# Nanobody replacements against a plasmid pRiA4b ORF-3-like protein

The target was the plasmid pRiA4b ORF-3-like protein of *Acholeplasma hippikon*, possibly a single domain of it.

Target sequence: MNFRLKIEMNNVEEIYPKGLYFVAILPVNITFLQLHKVIMACTNYQDYHQWDFNFNNEFEVKEINKFDLEMRENPFRPGTKFPDLLEAKDTVIKDFFTIMDRFIWISNISGTIQLY

Starting nanobody, numbered sequentially like the target: QVQLQESGGGLVQPGGSLRLSCAASGSISHYLRMGWYRQAPGKQREQVATIYVSDRTTYADSVKGRFTISRDNAKNTVYLQMNSLKPEDTAVYYCNAKRITYSRKFEESWGQGTQVTVSS

Modelled complex:
Amino acid sequence: MNFRLKIEMNNVEEIYPKGLYFVAILPVNITFLQLHKVIMACTNYQDYHQWDFNFNNEFEVKEINKFDLEMRENPFRPGTKFPDLLEAKDTVIKDFFTIMDRFIWISNISGTIQLY
Amino acid sequence: QVQLQESGGGLVQPGGSLRLSCAASGSISHYLRMGWYRQAPGKQREQVATIYVSDRTTYADSVKGRFTISRDNAKNTVYLQMNSLKPEDTAVYYCNAKRITYSRKFEESWGQGTQVTVSS
């Protein structure tokens, strides 16, 4: 079973004046790490930037690092609310896309992904 | 709305153990996060243990090493194993779950709570 996803890039008008998007047909059980790799391959961006998939600032799916955990335990500003944090290599896209049809992924090149 | 039903609370002596269960009335495949919170009299509700759909877990510092959260997807149930109980663990324990709704919003569900009392 596959999802058909529209992957739309933000802030690319200097290179692509009419915008840039991709349509990808992907198995529903791939991980968010694998989805990230697909996006990097489609966009030809180098895969060394920090990235995450953000769902209405309620969930963040990323490669979790020590700083993420430390900031939640001891935030710079007390009382800061953080999204719930999920490990990208362990989270399959069907867990979000079966119900939700749009979210924002963020790297140095932000974009949106939706069922198409 | 999915209902959450806690069980397994009770009265126990210090150093004892209890296992709490939280049964969901529907599939937990829509729940991205489930967990346990507790509220002692006169205190704010606090996070105790959380399990995510990825099986990542987090614990409050006060329970690390003593409490273990786990889940059984086939039974739609989340467990909290509480060992080495202390009087300060006395509270009402609430099951909590968070999911994405069809309208692209997040919804939190709470159980009614189960009392845990640790006393001589």
């Amino acid at each position: 079973m596959n999802f058909r996803l529209k992957i739309e890039m933000n802030n690319v008008e200097e290179i692509y004046p009419k915008g840039l998007y991709f349509v990808a047909i992907l198995p529903v059980n791939i991980t968010f790490l694998q989805l990230h790799k697909v996006i990097m391959a489609c966009t030809n961006y180098q895969d060394y930037h920090q990235w995450d998939f953000n769902f209405n600032n309620e969930f963040e799916v990323k490669e979790i690092n020590k700083f993420d955990l430390e900031m939640r335990e001891n935030p710079f500003r007390p009382g800061t609310k953080f999204p719930d944090l999920l490990e990208a290599k362990d989270t399959v896209i069907k867990d979000f896309f079966t119900i939700m049809d749009r979210f924002i992924w963020i790297s140095n090149i932000s974009g949106t992904i939706q069922l198409y | 709305q999915v209902q959450l039903q806690e069980s397994g609370g009770g009265l126990v002596q210090p150093g004892g153990s209890l296992r709490l269960s939280c049964a969901a009335s529907g599939s937990i495949s829509h729940y991205l996060r489930m967990g346990w919170y507790r509220q002692a009299p006169g205190k704010q509700r606090e996070q105790v243990a959380t399990i995510y759909v990825s099986d990542r877990t987090t614990y409050a510092d006060s329970v690390k090493g003593r409490f273990t959260i786990s889940r059984d997807n086939a039974k739609n149930t989340v467990y909290l194993q509480m060992n080495s109980l202390k009087p300060e663990d006395t509270a009402v324990y609430y099951c909590n779950a968070k999911r994405i709704t069809y309208s692209r919003k997040f919804e939190e569900s709470w159980g009614q709570g189960t009392q845990v009392t640790v006393s001589s």

All structures and effects on binding were computed rather than measured.

## Round 1: L32D, Y52S, R104P

Computed binding went down with L32D, Y52S and R104P, and the variant could not be placed reliably. In the starting binder, Leu32 (CDR1) lay against target Phe59, Asp95 and Phe96, Tyr52 (CDR2) hydrogen-bonded to target Asp84, and Arg104 (CDR3) formed a salt bridge with target Asp101. Aspartate at 32 may have been unwelcome among aromatic and acidic neighbours.

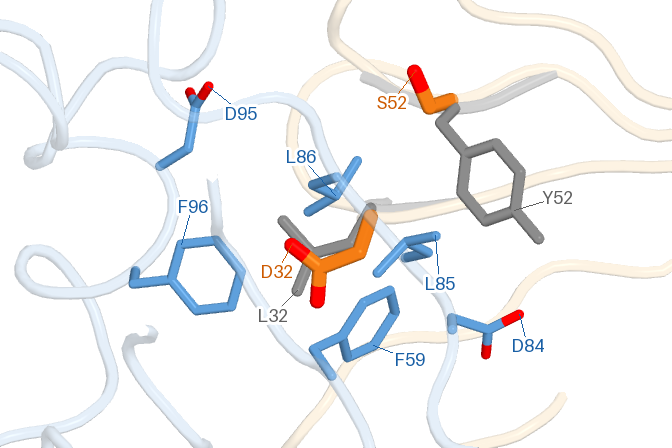
L32D and Y52S overlaid on the earlier pose near target Phe59 and Asp84, with old side chains gray, new ones orange and target residues blue. Each close-up shows one of several predicted models, with close polar atoms joined by dashes; the description keeps to bonds found in a majority of the models.

## Round 2: R56N, Y102N, F106N

R56N, Y102N and F106N were predicted to diminish binding. Binder Arg56 (CDR2) had hydrogen-bonded to the target's Leu85 backbone, while in CDR3 Tyr102 grazed target Ile99 and Phe106 covered Phe55, Asn56, Glu58 and Phe59. The smaller asparagines may have lost reach, although their placement was uncertain.

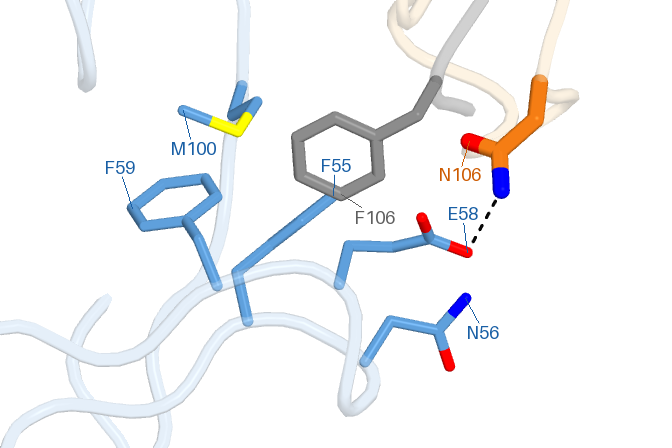
F106N near target Phe55, Asn56, Glu58 and Phe59.

## Round 3: L32I, Y52F, R104K

Predicted affinity was lower with L32I, Y52F and R104K. Conservative as they were, these replacements left the binding mode unresolved. Phenylalanine lacks the hydroxyl that binder Tyr52 could offer target Asp84, one possible cost.

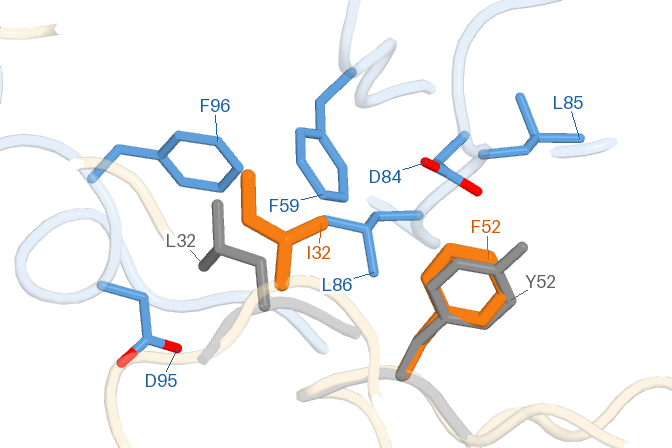
L32I and Y52F overlaid on the earlier pose near target Asp84 and Phe96.

## Round 4: L32W, Y52W, F106Y

With L32W, Y52W and F106Y, computed binding went down. Each enlarged a binder side chain already touching the target, around Phe59 or Leu86. Crowding was plausible, but no dependable complex emerged to show it.

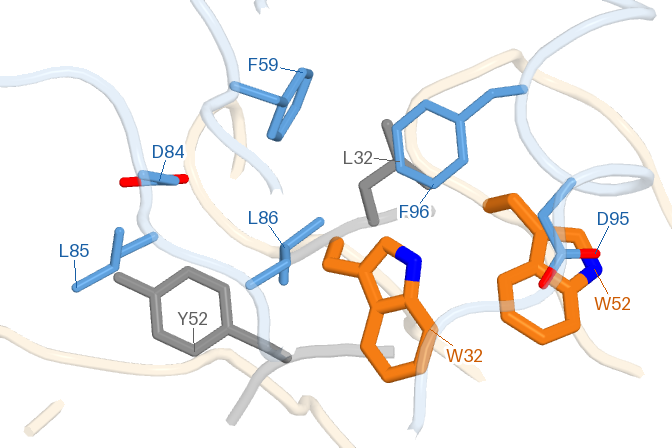
L32W and Y52W near target Phe59, Leu86 and Phe96.

## Round 5: K98F, I100V, R104K

K98F, I100V and R104K gave lower predicted affinity and no trustworthy pose. In the binder's CDR3, Lys98 had formed salt bridges with target Glu58 and Asp84, which phenylalanine cannot do. Valine also offered less surface than Ile100 to target Phe96, Ile99 and Met100.

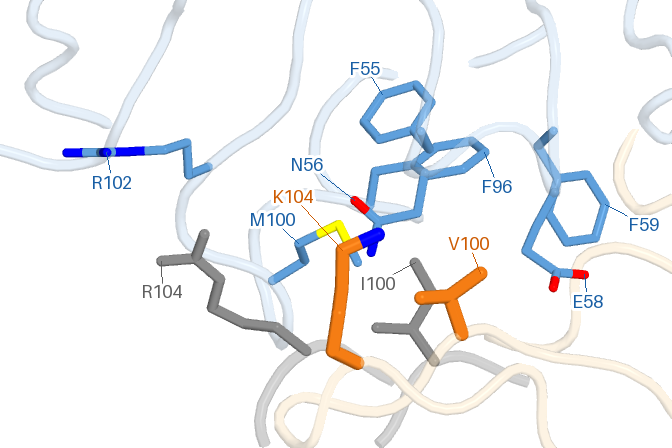
R104K and I100V overlaid on the earlier pose near target Phe96 and Met100.

## Round 6: L32M, R33K, R56V

Together, L32M, R33K and R56V were predicted to diminish binding, with the geometry left in doubt. Lysine retained the charge that binder Arg33 (CDR1) had presented to target Asp84, but valine's side chain could not replace the hydrogen bond from Arg56 to target Leu85.

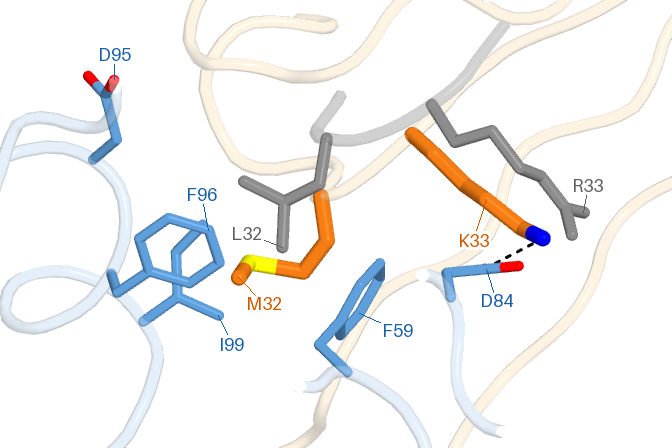
L32M and R33K near target Phe59, Asp84 and Phe96.

## Round 7: R56M, K98R, R104Y

Computed binding went down after R56M, K98R and R104Y. Methionine removed the side-chain donor facing the target's Leu85 backbone, and arginine put a bulkier cation between target Glu58 and Asp84. Without a reliable pose, neither explanation could be checked.

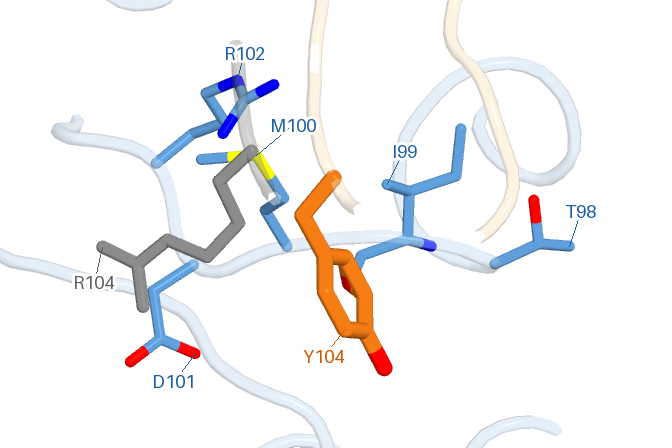
R104Y near target Met100 and Asp101.

## Round 8: I28T, I100L, Y102P

I28T, I100L and Y102P were predicted to boost binding, and this variant replaced the start as the working design. Binder Leu100 kept target Phe96 and Met100 but lost Ile99, while the faint contact at binder position 102 moved from Ile99 to Met100. Position 28 (CDR1) made no lasting contact either way. The contacts did not explain the gain, though proline may have stiffened CDR3.

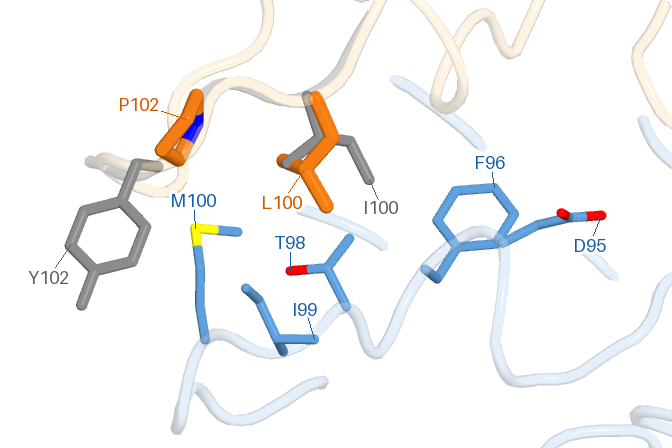
I100L and Y102P near target Phe96, Ile99 and Met100.

## Round 9: V53I, S54N, R56Q

Predicted affinity was higher with V53I, S54N and R56Q, all in CDR2, and they were carried forward. Binder Asn54 kept serine's contact with target Asp90 and added a hydrogen bond to Thr91. Gln56 gave up arginine's contact with target Ile64 but bonded to the backbone of both Leu85 and Glu87. Ile53 retained target Asp95 and lost Leu86. The added hydrogen bonds probably helped, since amides can both donate and accept.

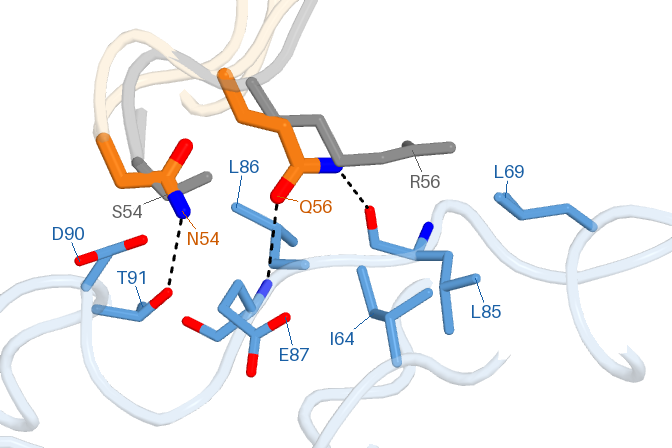
R56Q and S54N near target Leu85, Glu87, Asp90 and Thr91.

## Round 10: R33T, Y52P, R104Y

R33T, Y52P and R104Y sent computed binding sharply down, and no credible pose remained. Binder Arg33 and Tyr52 had both engaged target Asp84, so losing the charge of one and the hydroxyl of the other probably left that carboxylate poorly matched.

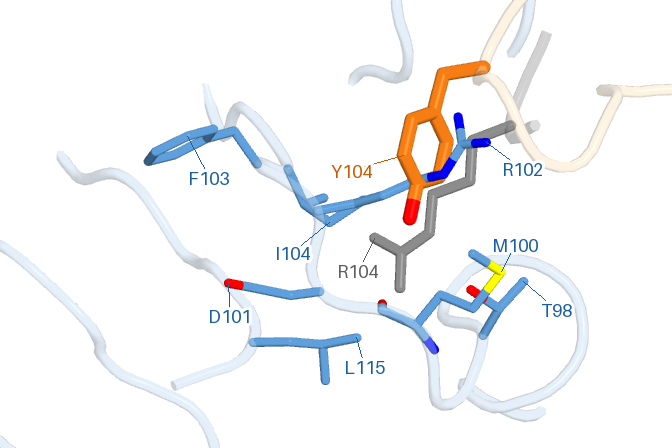
R104Y overlaid on the earlier pose near target Met100 and Asp101.

## Round 11: L32V, K98E, S103A

Predicted affinity was far lower with L32V, K98E and S103A, and the arrangement was uncertain. Glutamate in place of binder Lys98 would be expected to repel target Glu58 and Asp84. Valine shortened the side chain facing target Phe59 and Phe96, whereas binder Ser103 (CDR3) had no stable contact to lose.

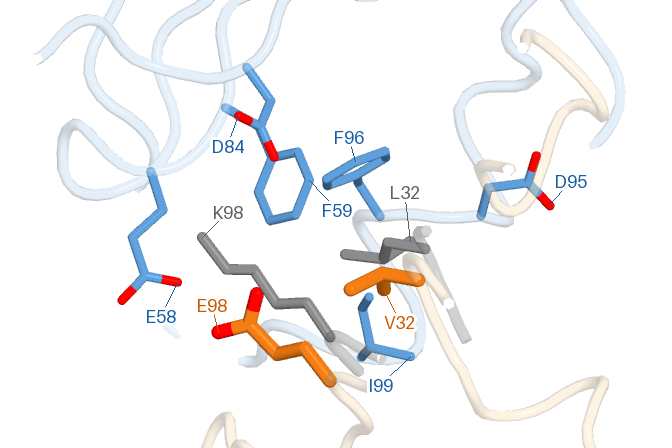
K98E and L32V near target Glu58, Phe59 and Asp84.

## Round 12: R33E, T101Y, R104E

R33E, T101Y and R104E were predicted to diminish binding greatly. Binder Thr101 (CDR3) had no regular partner, but the two arginines had faced target Asp84 and Asp101. Charge repulsion was a likely cause, though the variant's position could not be established.

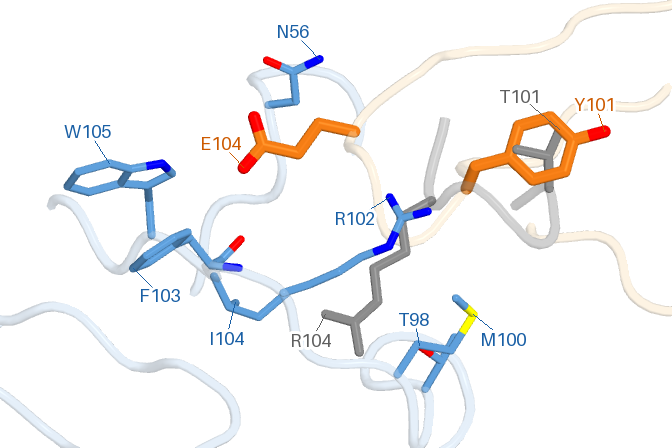
R104E and T101Y overlaid on the earlier pose near target Met100 and Arg102.

## Round 13: Y52Q, S103N, R104Q

Y52Q, S103N and R104Q left computed binding about unchanged and were not retained. Binder Gln52 preserved the hydrogen bond to target Asp84 and the contact with Leu86, but lost Phe59, which binder Arg33 picked up. Gln104 touched target Ile99 instead of Asp101, and Asn103 stayed uninvolved. Binder His30 also reached target Ile99, and Lys98 bonded to the Glu58 backbone. With these adjustments, neither the ring at 52 nor the charge at 104 appeared essential.

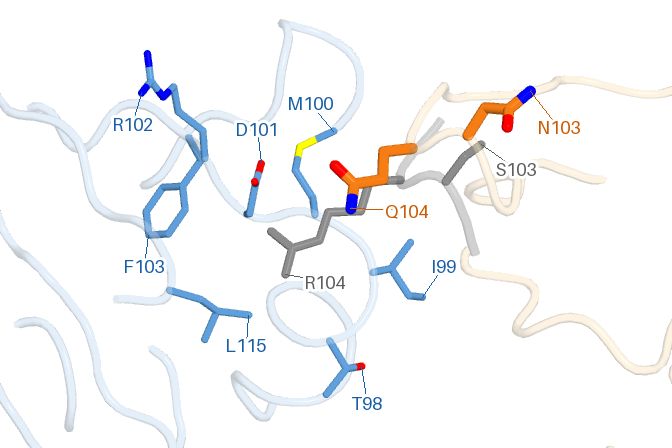
R104Q and S103N near target Ile99 and Asp101.

## Round 14: D55G, R104G, F106P

Computed binding went up with D55G, R104G and F106P, giving a new working design in a shifted pose. Binder Gly104 exchanged arginine's contact with target Asp101 for a backbone hydrogen bond to target Asn56. Pro106 kept only Glu58 of phenylalanine's partners, while binder Leu100 gained target Glu58 and Phe59. In CDR2, position 55 remained without a steady partner, and Asn54 lost target Asp90. Smaller side chains may have let CDR3 settle differently.

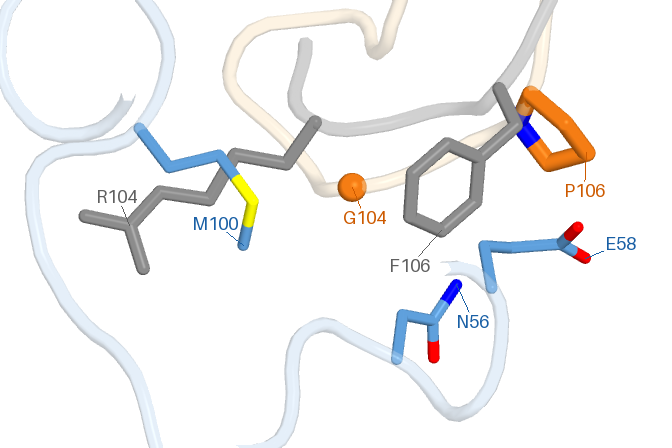
R104G and F106P near target Asn56 and Glu58, with the old binder overlaid on the new pose.

## Round 15: Y52H, Q56N, L100I

With Y52H, Q56N and L100I, predicted affinity was much lower. Binder His52 and Ile100 kept their predecessors' contacts, including the hydrogen bond from 52 to target Asp84. Binder Asn56, however, only brushed target Leu85 and lost both backbone hydrogen bonds, suggesting that it was too short.

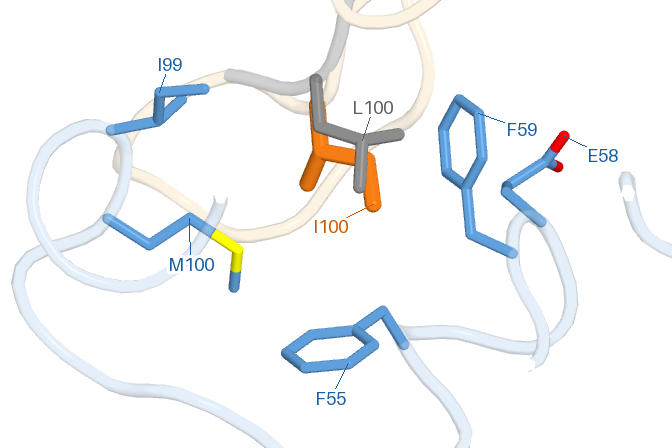
L100I near target Glu58, Phe59 and Met100.

## Round 16: L32I, Y52K, N54G

L32I, Y52K and N54G were predicted to diminish binding severely, and no convincing complex formed. Glycine removed the side chain that had bonded to target Thr91. The other replacements may have disturbed the binder's fit against target Phe59, Leu86 and Phe96.

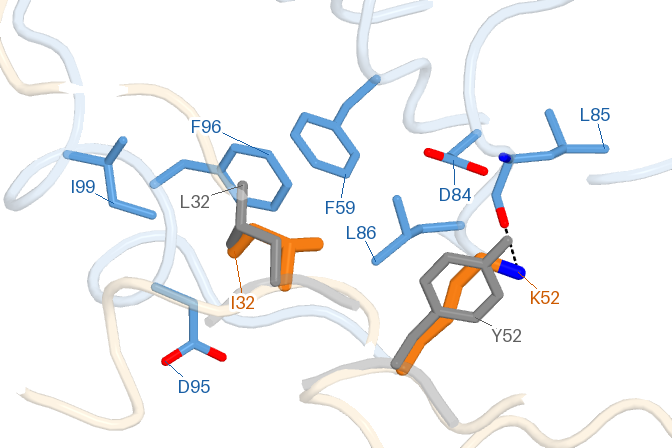
L32I and Y52K near target Phe59, Asp84 and Leu86.

## Round 17: R33K, I53M, P106E

Computed binding went down steeply with R33K, I53M and P106E. Binder Lys33 kept the salt bridge to target Asp84 and added Phe59, but Lys98 lost both of those partners. Met53 scarcely reached target Asp95, and Glu106 placed a negative charge beside target Glu58. These changes apparently outweighed a new contact between binder Gln56 and target Leu86.

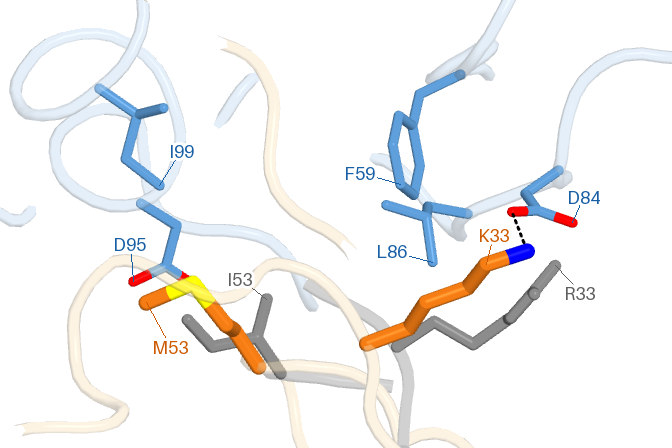
R33K and I53M near target Asp84 and Asp95.

## The final design and the target's preferences

The best design came from round 14 and had far higher predicted affinity than the start, with a confidently modelled interface. It carried I28T, V53I, S54N, D55G, R56Q, I100L, Y102P, R104G and F106P.

Final sequence: QVQLQESGGGLVQPGGSLRLSCAASGSTSHYLRMGWYRQAPGKQREQVATIYINGQTTYADSVKGRFTISRDNAKNTVYLQMNSLKPEDTAVYYCNAKRLTPSGKPEESWGQGTQVTVSS

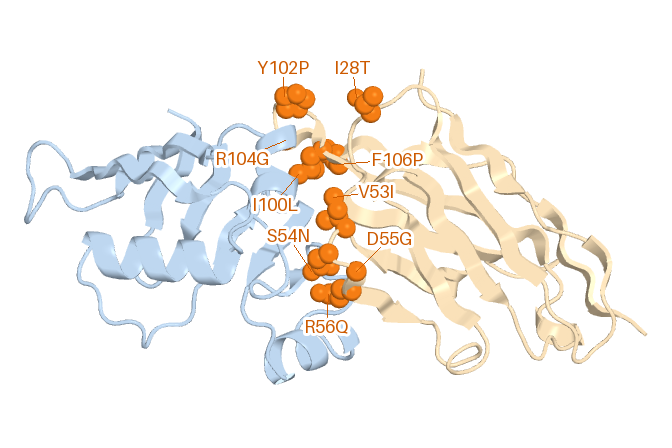
The final complex, with the target pale blue, the binder pale orange and side chains differing from the start as orange spheres.

Because replacements always came in groups, preferences at single positions were inferred. The predictions favored positive charge facing the target's acids, with binder Arg33 at Asp84 and Lys98 between Glu58 and Asp84. They also favored leucine at binder positions 32 and 100, covering the target's hydrophobic Phe59, Phe96, Ile99 and Met100.

In CDR2, the predictions favored a hydrogen-bond donor at 52 for target Asp84 (tyrosine, with glutamine tolerated), Ile53 against Asp95, Asn54 at Thr91, and Gln56 reaching the Leu85 and Glu87 backbone. In CDR3, they favored compact residues, with Gly104 bonding to target Asn56 and Pro106 resting against Glu58.

The computed results argued against acidic residues at binder positions 32, 33, 98 and 106, tryptophan at 32 and 52, and a shorter amide or nonpolar side chain at 56.